# Mutating an antibody Fv against the addiction module toxin RelE

The target is RelE from Pseudomonadota: MPLPNGVCRLKLKWTRRALQQLKEAQEYISKDNPAAANDVAKHIAEATHLLLTQSQLGRTGRVKGTREWVVNKTPYLLAYTVENNTLQILSVIHSKQNWPRSL

The starting Fv, numbered sequentially along each chain: VH: QVQLQQSGGGSVKPGGSLKLSCSASGFTVSSYDMSWVRQTPEKRLEWVASMDTNGETYYPDTVKGRFTISRDTVKNIVYLQMSSLRSEDTAMYYCVRDDYPSLYWGQGTTVTVSS VL: DVLLTQTPLSLPVSLGEQASISCRSSQSVLSFILGGLLEWYLQKPGQSPKLLIYKVSERFSGVPDRFSGSGSGTDFTLKISRVEAEDLGIYYCFQEFNGIWTFGGGTKLEIK

Structure prediction before any mutation:
């Protein structure tokens, strides 16, 4: 498990899939409750920045080579990897969705 | 010792082409995100091209279709091919290595596009 | 498509005074994430830009503590508590995300 421990200067990237999932989550919530959509976006951002500092906090993910972090106060989790001094967000997954076979 | 040595600048008329070179030593160009940033006479910094470690390239709309970033991993050189040059492309062009959080800049090379 | 707008464009100061430079990003669905990636650079005459602040408020190694960054969302500020002669030059805010680089327009810090 070659996750860099103690590296506080990770670069952030998001896959196209993860960005689309974030956009879809925002749009879905915002239809009925724009303030809640903003709160979810804020919590996802906070989780992302925490992981940039402490990437080892996520549990071992369901997809080999990945880690997972449940976003506080939301039903979402982040699936991510850390390779080549880069934190890459692979997916933003709602807890009630079927888990994908690949990220 | 990390070094970025740039060459290939000069003067050219509108519509012309130039190819800038950035010779790297002390590191392998494919191991870092590499970028070209220009500084206009008005001292604005404008990003014009990036290549990530996987070889994927990115451009702003202002130069897309006219500028191409490439690399030669054997010679350890990053290039910027510029075509259909315009007067607003006049600037000091920098080769930049992304060593997050900091940027490592080459010495710069001047490109002047004028009649 | 993120734009970074810096104000002021020129900031004349006396040595020893406080300086304050503002950077505002355009609003987007990603503004909370991009905001946390904001950096500040100083370009002294004849030199390339050098990193001062990253992640909004983290001073880079060797940067004096008279430099501080703050802000959240779309509004960010760089402060210099007591301007010294070596602080003169052009300041840029900067964000990078997924290979896309955005610089603010620059703020020239100069002596009154």

Every structure here is computed rather than measured, as is every verdict on whether a mutation strengthens, weakens or preserves binding.

## F to V at position L:32, I to K at L:33, Y to W at L:54

Would swapping the starting design, our first reference, for this variant improve predicted binding? No, it is a setback.

Binder residues carry H: or L: for the heavy or light chain, and unprefixed residues are the target's. In CDR-L1, L:F32 rests against A41 and K42 on a helix, while L:I33 sits against W14 and A45 and hydrogen-bonds to H49 through its backbone. Framework residue L:Y54 only grazes R9. The variant cannot be placed reliably on RelE, so its contacts are unknown, but lysine may be a poor fit for the nonpolar spot at L:33.

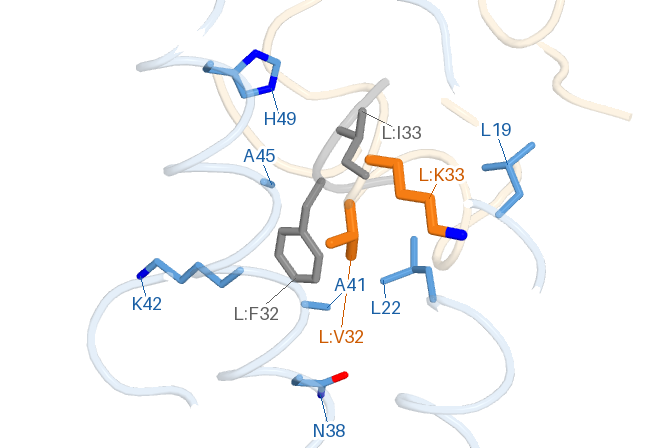
I to K at L:33 and F to V at L:32, overlaid on the reference pose near A41, K42 and A45, with old side chains gray, new ones orange and target residues blue. Only one of the repeated predictions is pictured each time, with dashes for its possible hydrogen bonds; some don't hold up in repeat predictions, and the text doesn't count them.

## L to N at position L:37, F to P at L:60, F to L at L:97

Is binding preserved, improved or reduced by these light-chain mutations? The prediction is reduced.

L:L37 touches L12, and L:F97 in CDR-L3 covers L12, W14 and L19. L:F60 hardly reaches R9. No trustworthy pose emerges. A polar asparagine and a smaller leucine plausibly leave the hydrophobic patch around L12 less well covered.

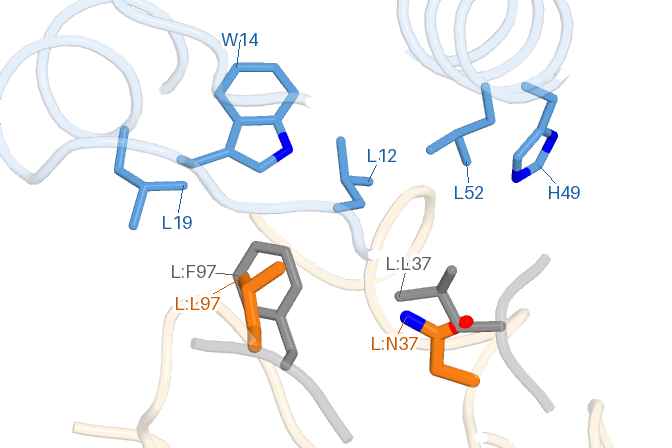
F to L at L:97 and L to N at L:37, with L12, W14 and L19.

## D to R at position H:33, Y to S at L:54, F to L at L:97

Is this variant a stronger binder than the reference? No, it is predicted to be weaker.

H:D33 in CDR-H1 forms salt bridges with K11 and K13, which project from the same side of a strand. Arginine would put positive charge beside both. Repulsion is a reasonable suspect, but the pose is uncertain, and the aromatic rings at L:54 and L:97 disappear too.

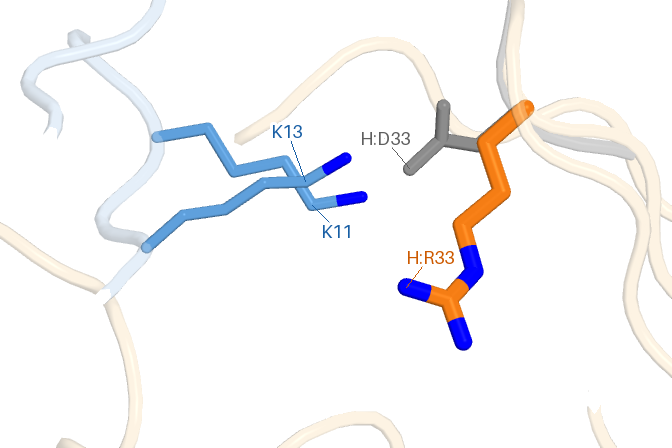
D to R at H:33, overlaid on the reference pose beside K11 and K13.

## D to H at position H:52, F to L at L:60, N to V at L:98

What is the expected outcome of these three mutations? Probably diminished binding.

H:D52 pairs with K13, L:N98 hydrogen-bonds to the backbone of W14, and L:F60 is peripheral. The modelling finds no convincing placement. Histidine lacks the negative charge and valine's side chain cannot hydrogen-bond, so the binder may lose polar holds on the strand.

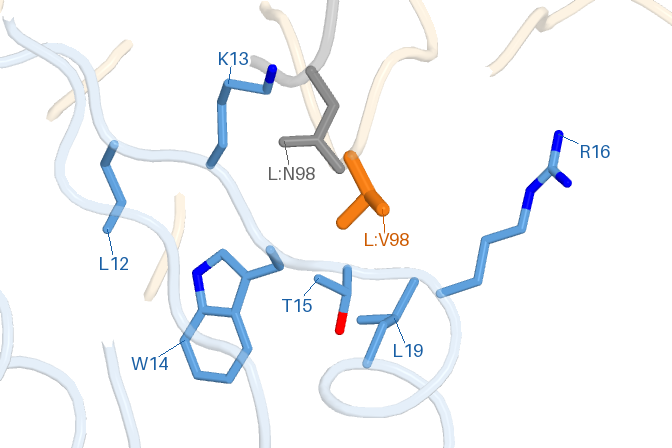
N to V at L:98, near K13, W14 and L19.

## G to S at position L:36, L to Y at L:37, K to L at L:55

With these mutations, would the binder hold RelE more firmly? No, less firmly, the prediction says.

L:G36 just brushes H49, and L:K55 does the same to T53. The only substantial contact at stake is between L:L37 and L12, where tyrosine could be too bulky. Without a dependable pose, that remains a guess.

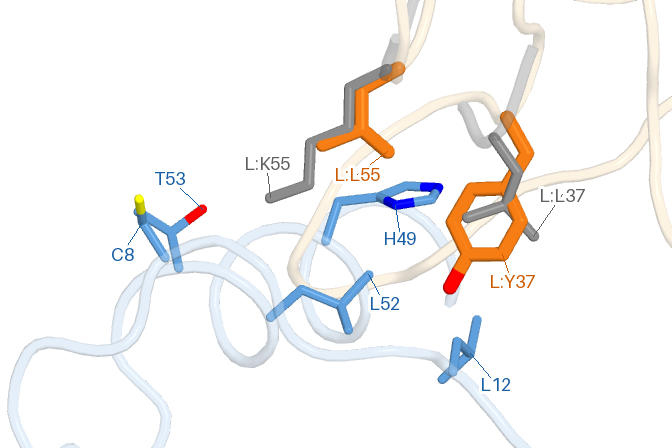
L to Y at L:37 and K to L at L:55, overlaid on the reference pose near L12, H49 and T53.

## V to E at position L:29, K to S at L:55, F to Y at L:97

Would this variant be an upgrade on the reference? No, it is a computed step backward.

L:V29 leans on Q26, and glutamate brings a charge to that contact. Serine shortens the marginal L:K55, while tyrosine adds a hydroxyl to the ring facing L12, W14 and L19. Burying either new polar group could be costly, though the binding mode is unresolved.

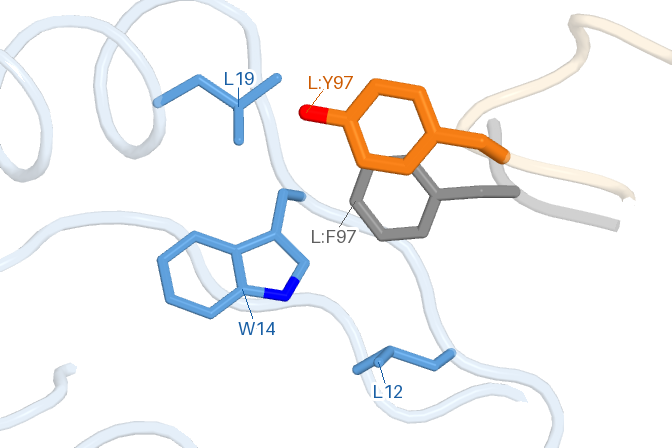
F to Y at L:97, with L12, W14 and L19.

## F to R at position L:32, I to S at L:33, Y to R at L:54

Do these mutations preserve, improve or reduce binding? They are predicted to reduce it.

The arginines replace rings near K42 and R9, both already positive, and serine removes the hydrocarbon that L:I33 offers W14 and A45. Charge repulsion and lost packing are both plausible, but there is no reliable complex in which to check.

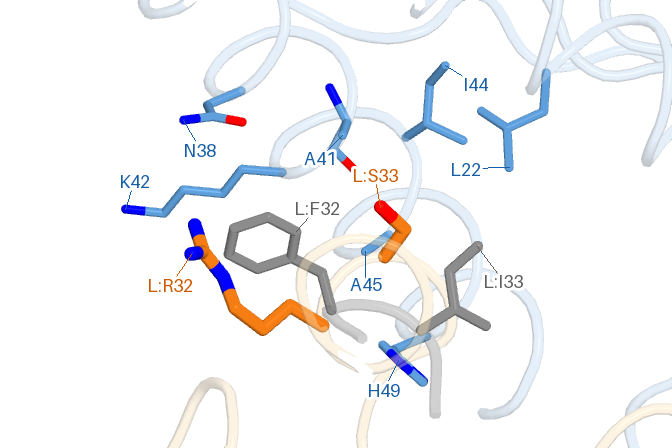
I to S at L:33 and F to R at L:32, overlaid on the reference pose near A41, K42 and A45.

## D to G at position H:33, Y to F at H:100, I to M at L:33

Does this variant bind more strongly than the reference? No, more weakly in the model.

Glycine removes the carboxylate that pairs with K11 and K13. The other mutations look milder: H:Y100, lying along R9, L10 and K11, loses its hydroxyl, and L:I33 becomes a flexible methionine. The lost charge seems a likely cost, although the pose is too doubtful to assign blame.

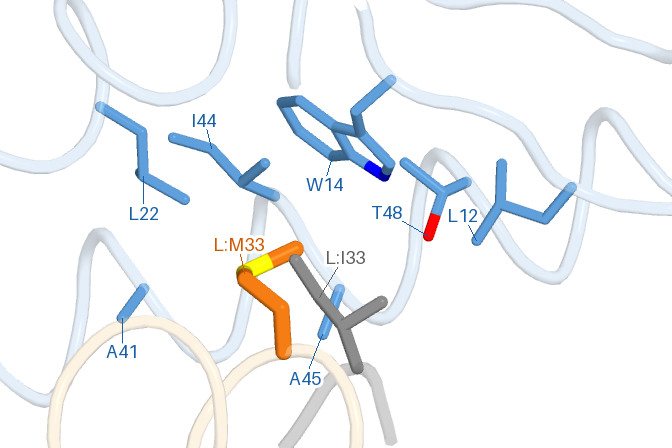
I to M at L:33, near W14, A45 and T48.

## G to M at position L:36

What should we expect from G to M at L:36? Probably improved binding.

Glycine has no side chain and scarcely meets H49. Methionine reaches from CDR-L1 to the helix and settles against both A45 and H49. Its long, nonpolar side chain appears to fill unused space without giving up an existing contact. This lone mutation earns the credit, and the variant becomes the reference.

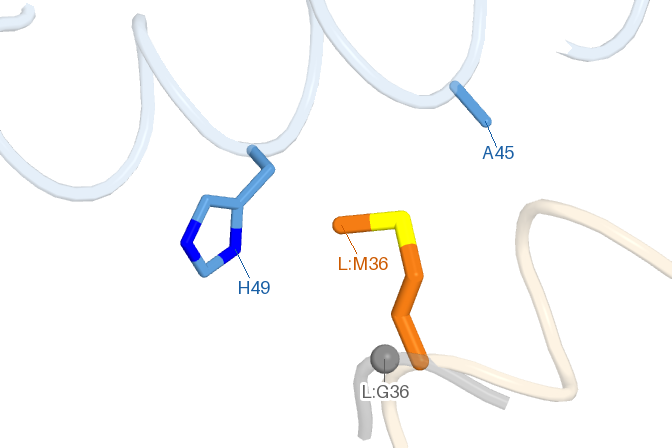
G to M at L:36, with A45 and H49.

## Y to F at position L:54, F to W at L:97, N to I at L:98

Would these mutations give the new reference a firmer hold? No, the predicted hold is looser.

In this reference, L:Y54 lies against R9 and hydrogen-bonds to it. Phenylalanine keeps only the packing. L:W97 retains L19 but loses L12 and W14, and L:I98 touches W14 and L19 but gives up the bond to W14's backbone. Elsewhere, L:I33 gains L22, and the salt bridge from H:D52 to K13 breaks. The added nonpolar contacts apparently fail to repay these losses, so the reference stays.

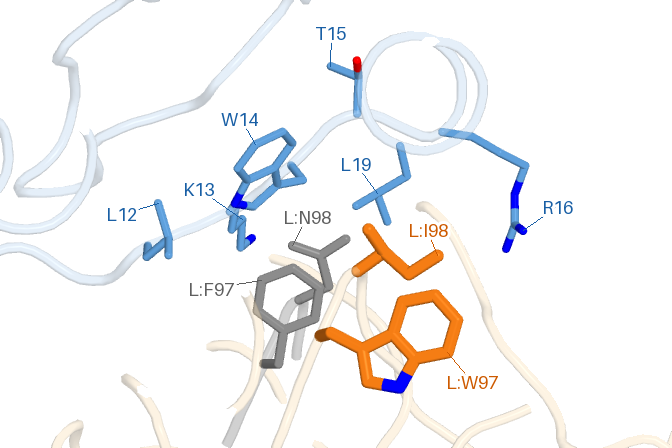
N to I at L:98 and F to W at L:97, with L12, W14 and L19.

## F to Y at position L:32, I to S at L:33, Y to N at L:54

Would trading the reference for this variant help? No, it is a large predicted setback.

Tyrosine enlarges the ring that lies against N38, A41 and K42. Serine strips nonpolar bulk from beside W14 and A45, and asparagine replaces the ring engaging R9. No credible pose remains. Serine at L:33 has now appeared in two unsuccessful variants, though never alone.

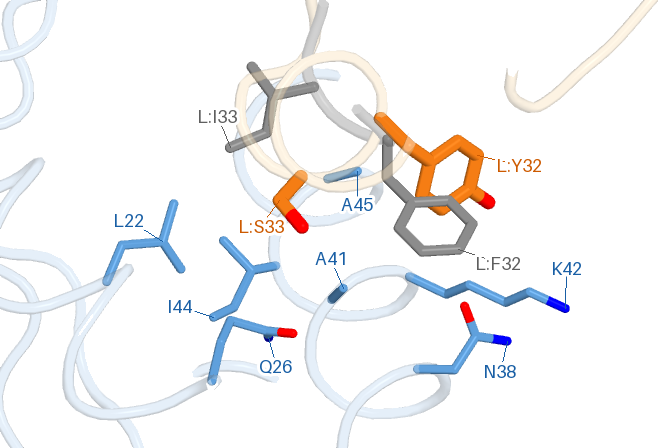
F to Y at L:32 and I to S at L:33, near N38, A41, K42 and A45.

## D to H at position H:99, Y to P at H:100, F to H at L:32

Is binding preserved, improved or reduced by these CDR-H3 and CDR-L1 mutations? The model says improved.

L:H32 keeps phenylalanine's packing against A41 and K42 and adds a hydrogen bond to N38, so a small polar ring seems to suit this part of the helix. H:P100 rests on K11 where tyrosine rested on R9, and it may stiffen the loop. H:H99 skims N85, whereas aspartate had no lasting contact. L:N98 loses its packing against W14. The contributions cannot be separated, and all three mutations enter the reference.

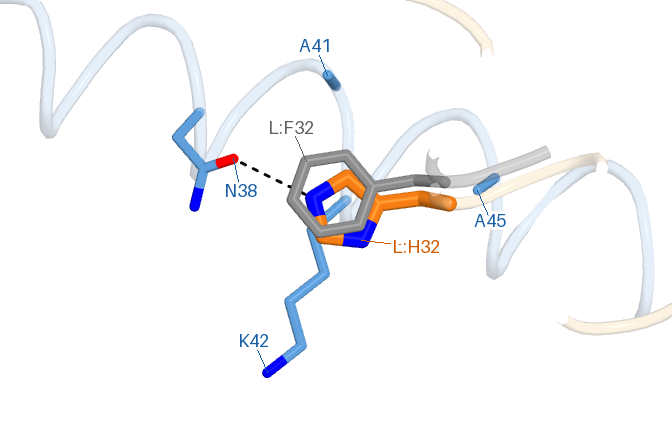
F to H at L:32, with N38, A41 and K42.

## S to D at position H:102

Is S to D at H:102 enough to make a stronger binder? No, it is predicted to be equivalent.

Neither side chain makes a stable target contact from this CDR-H3 position, so the new charge has no evident partner. L:N98 picks up a contact with K13, with no clear benefit. The mutation is not kept.

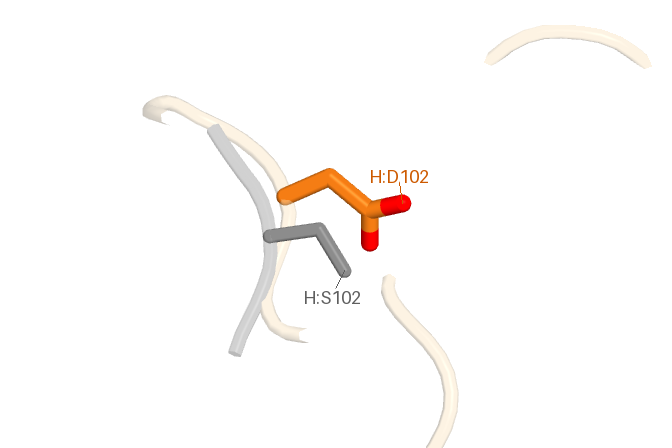
S to D at H:102, with no target residue close enough to draw.

## D to K at position H:33, D to E at H:98, H to Y at H:99

What is the expected result of these heavy-chain mutations? Probably much diminished binding.

H:D33 and H:D98 both form salt bridges with K11. Lysine reverses one charge, glutamate lengthens the other side chain, and tyrosine enlarges a residue only just reaching N85. The variant has no reliable pose. Disrupting the acidic cluster around K11 is the likeliest cause, consistent with the arginine and glycine variants at H:33.

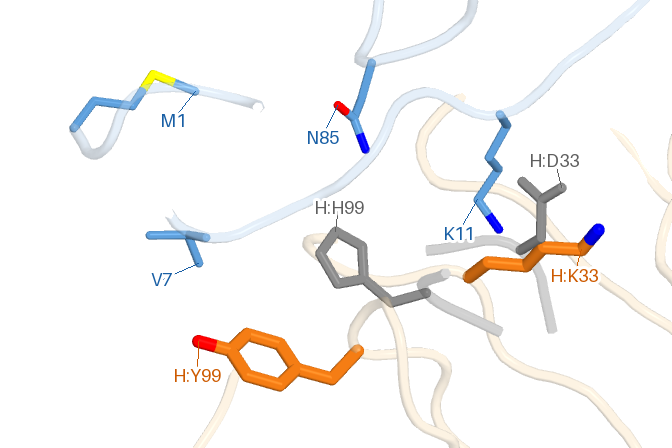
H to Y at H:99 and D to K at H:33, with V7, K11 and N85.

## I to R at position L:100

With I to R at L:100, would the binder grip more firmly? No, the modelled grip is about the same.

Neither residue engages RelE steadily from this spot in CDR-L3. Even a switch from nonpolar to charged seems to matter little without a partner, and the reference is unchanged.

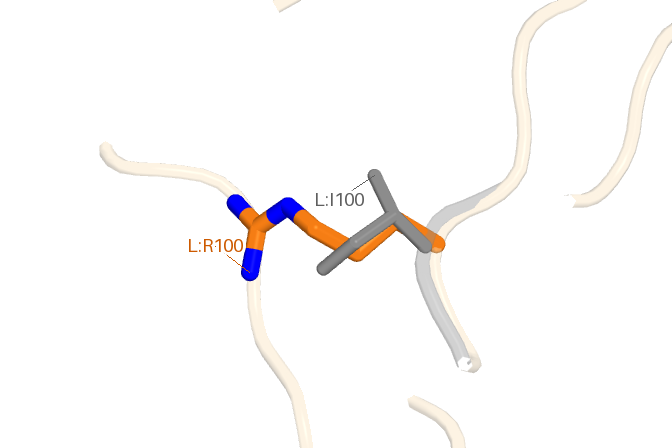
I to R at L:100, with no target residue near enough to show.

## S to D at position H:102, G to A at L:35, G to D at L:99

Would swapping the reference for this variant improve predicted binding? Yes, by a wide margin.

None of the original residues holds the target, and neither do H:D102 and L:A35. L:D99, however, forms a salt bridge with K13. Its neighbor L:N98 now lies against K13 and makes a backbone-to-backbone hydrogen bond with L12, while H:P101 gains V7. L:K55 is no longer close to the like charge of R9. In exchange, L:Y54 loses its packing against R9, and L:F97 loses L19.

Since S to D at H:102 was neutral alone, the salt bridge is the most natural explanation, but replacing either glycine could also steady its loop. All three mutations are carried forward.

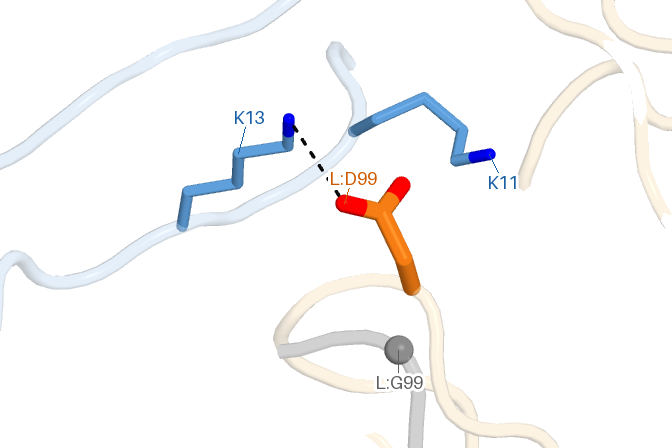
G to D at L:99, with K11 and K13.

## I to Q at position L:33

Does I to Q at L:33 preserve, improve or reduce binding? It is predicted to reduce it sharply.

Glutamine still touches W14 and A45 and adds hydrogen bonds to W14 and T48. Other contacts shuffle: H:D33 regains K13, L:F97 regains L19 and L:N98 rests on W14, while H:Y58 loses its hydrogen bond to K13, H:P100 loses R9 and L:F97 loses L12.

The contacts alone do not explain so large a drop. Burying an amide may cost more than its hydrogen bonds return. The methionine variant also fared worse, albeit with other mutations, so isoleucine's branched shape may matter too. The reference stands.

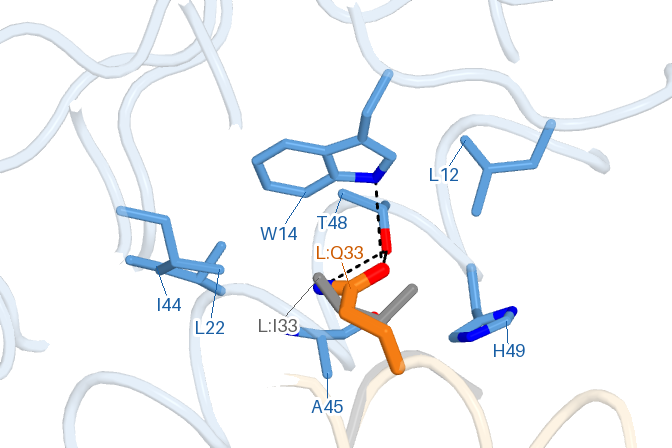
I to Q at L:33, with W14, A45 and T48.

## What RelE wants from a binder

The best design is the last reference: VH: QVQLQQSGGGSVKPGGSLKLSCSASGFTVSSYDMSWVRQTPEKRLEWVASMDTNGETYYPDTVKGRFTISRDTVKNIVYLQMSSLRSEDTAMYYCVRDHPPDLYWGQGTTVTVSS VL: DVLLTQTPLSLPVSLGEQASISCRSSQSVLSHILAMLLEWYLQKPGQSPKLLIYKVSERFSGVPDRFSGSGSGTDFTLKISRVEAEDLGIYYCFQEFNDIWTFGGGTKLEIK

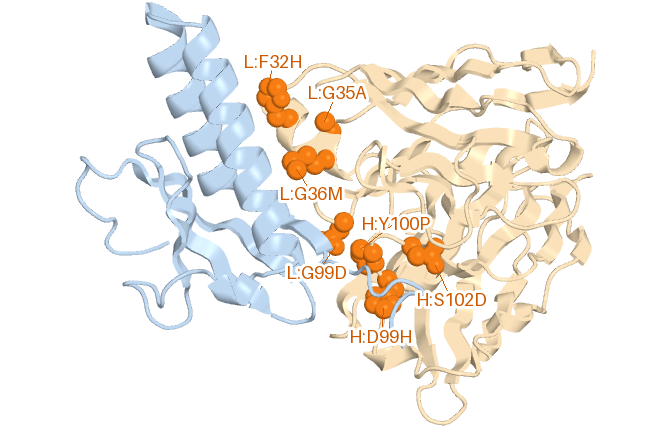
The final complex, with the target pale blue, the binder pale orange and side chains that differ from the start as orange spheres.

It carries H:H99, H:P100, H:D102, L:H32, L:A35, L:M36 and L:D99. Its interface is confidently modelled, and its predicted binding is far better than the starting design's.

The predictions favor acidic side chains around the strand's lysines: H:D33, H:D98 and L:E96 for K11, and L:D99 for K13, which also hydrogen-bonds to H:Y58. They favor asparagine at L:98 to engage the backbone of L12 and W14, with the prolines at H:100 and H:101 lying along V7, R9 and K11.

On the nonpolar surface, they favor phenylalanine at L:97 against L12 and W14, isoleucine at L:33 against W14 and A45, and methionine at L:36 against A45 and H49. L:V29 and L:L30 cover L22, Q26 and L19. At L:32, histidine offers both a ring for A41 and K42 and a hydrogen bond to N38.

The predictions argue against replacing L:I33, even to gain hydrogen bonds. Removing or reversing the charge at H:33 and altering L:F97 or L:L37 also look unfavorable, though that evidence comes only from combined mutations. Adding a charge with no target partner, as at H:102 or L:100, is expected to do little on its own.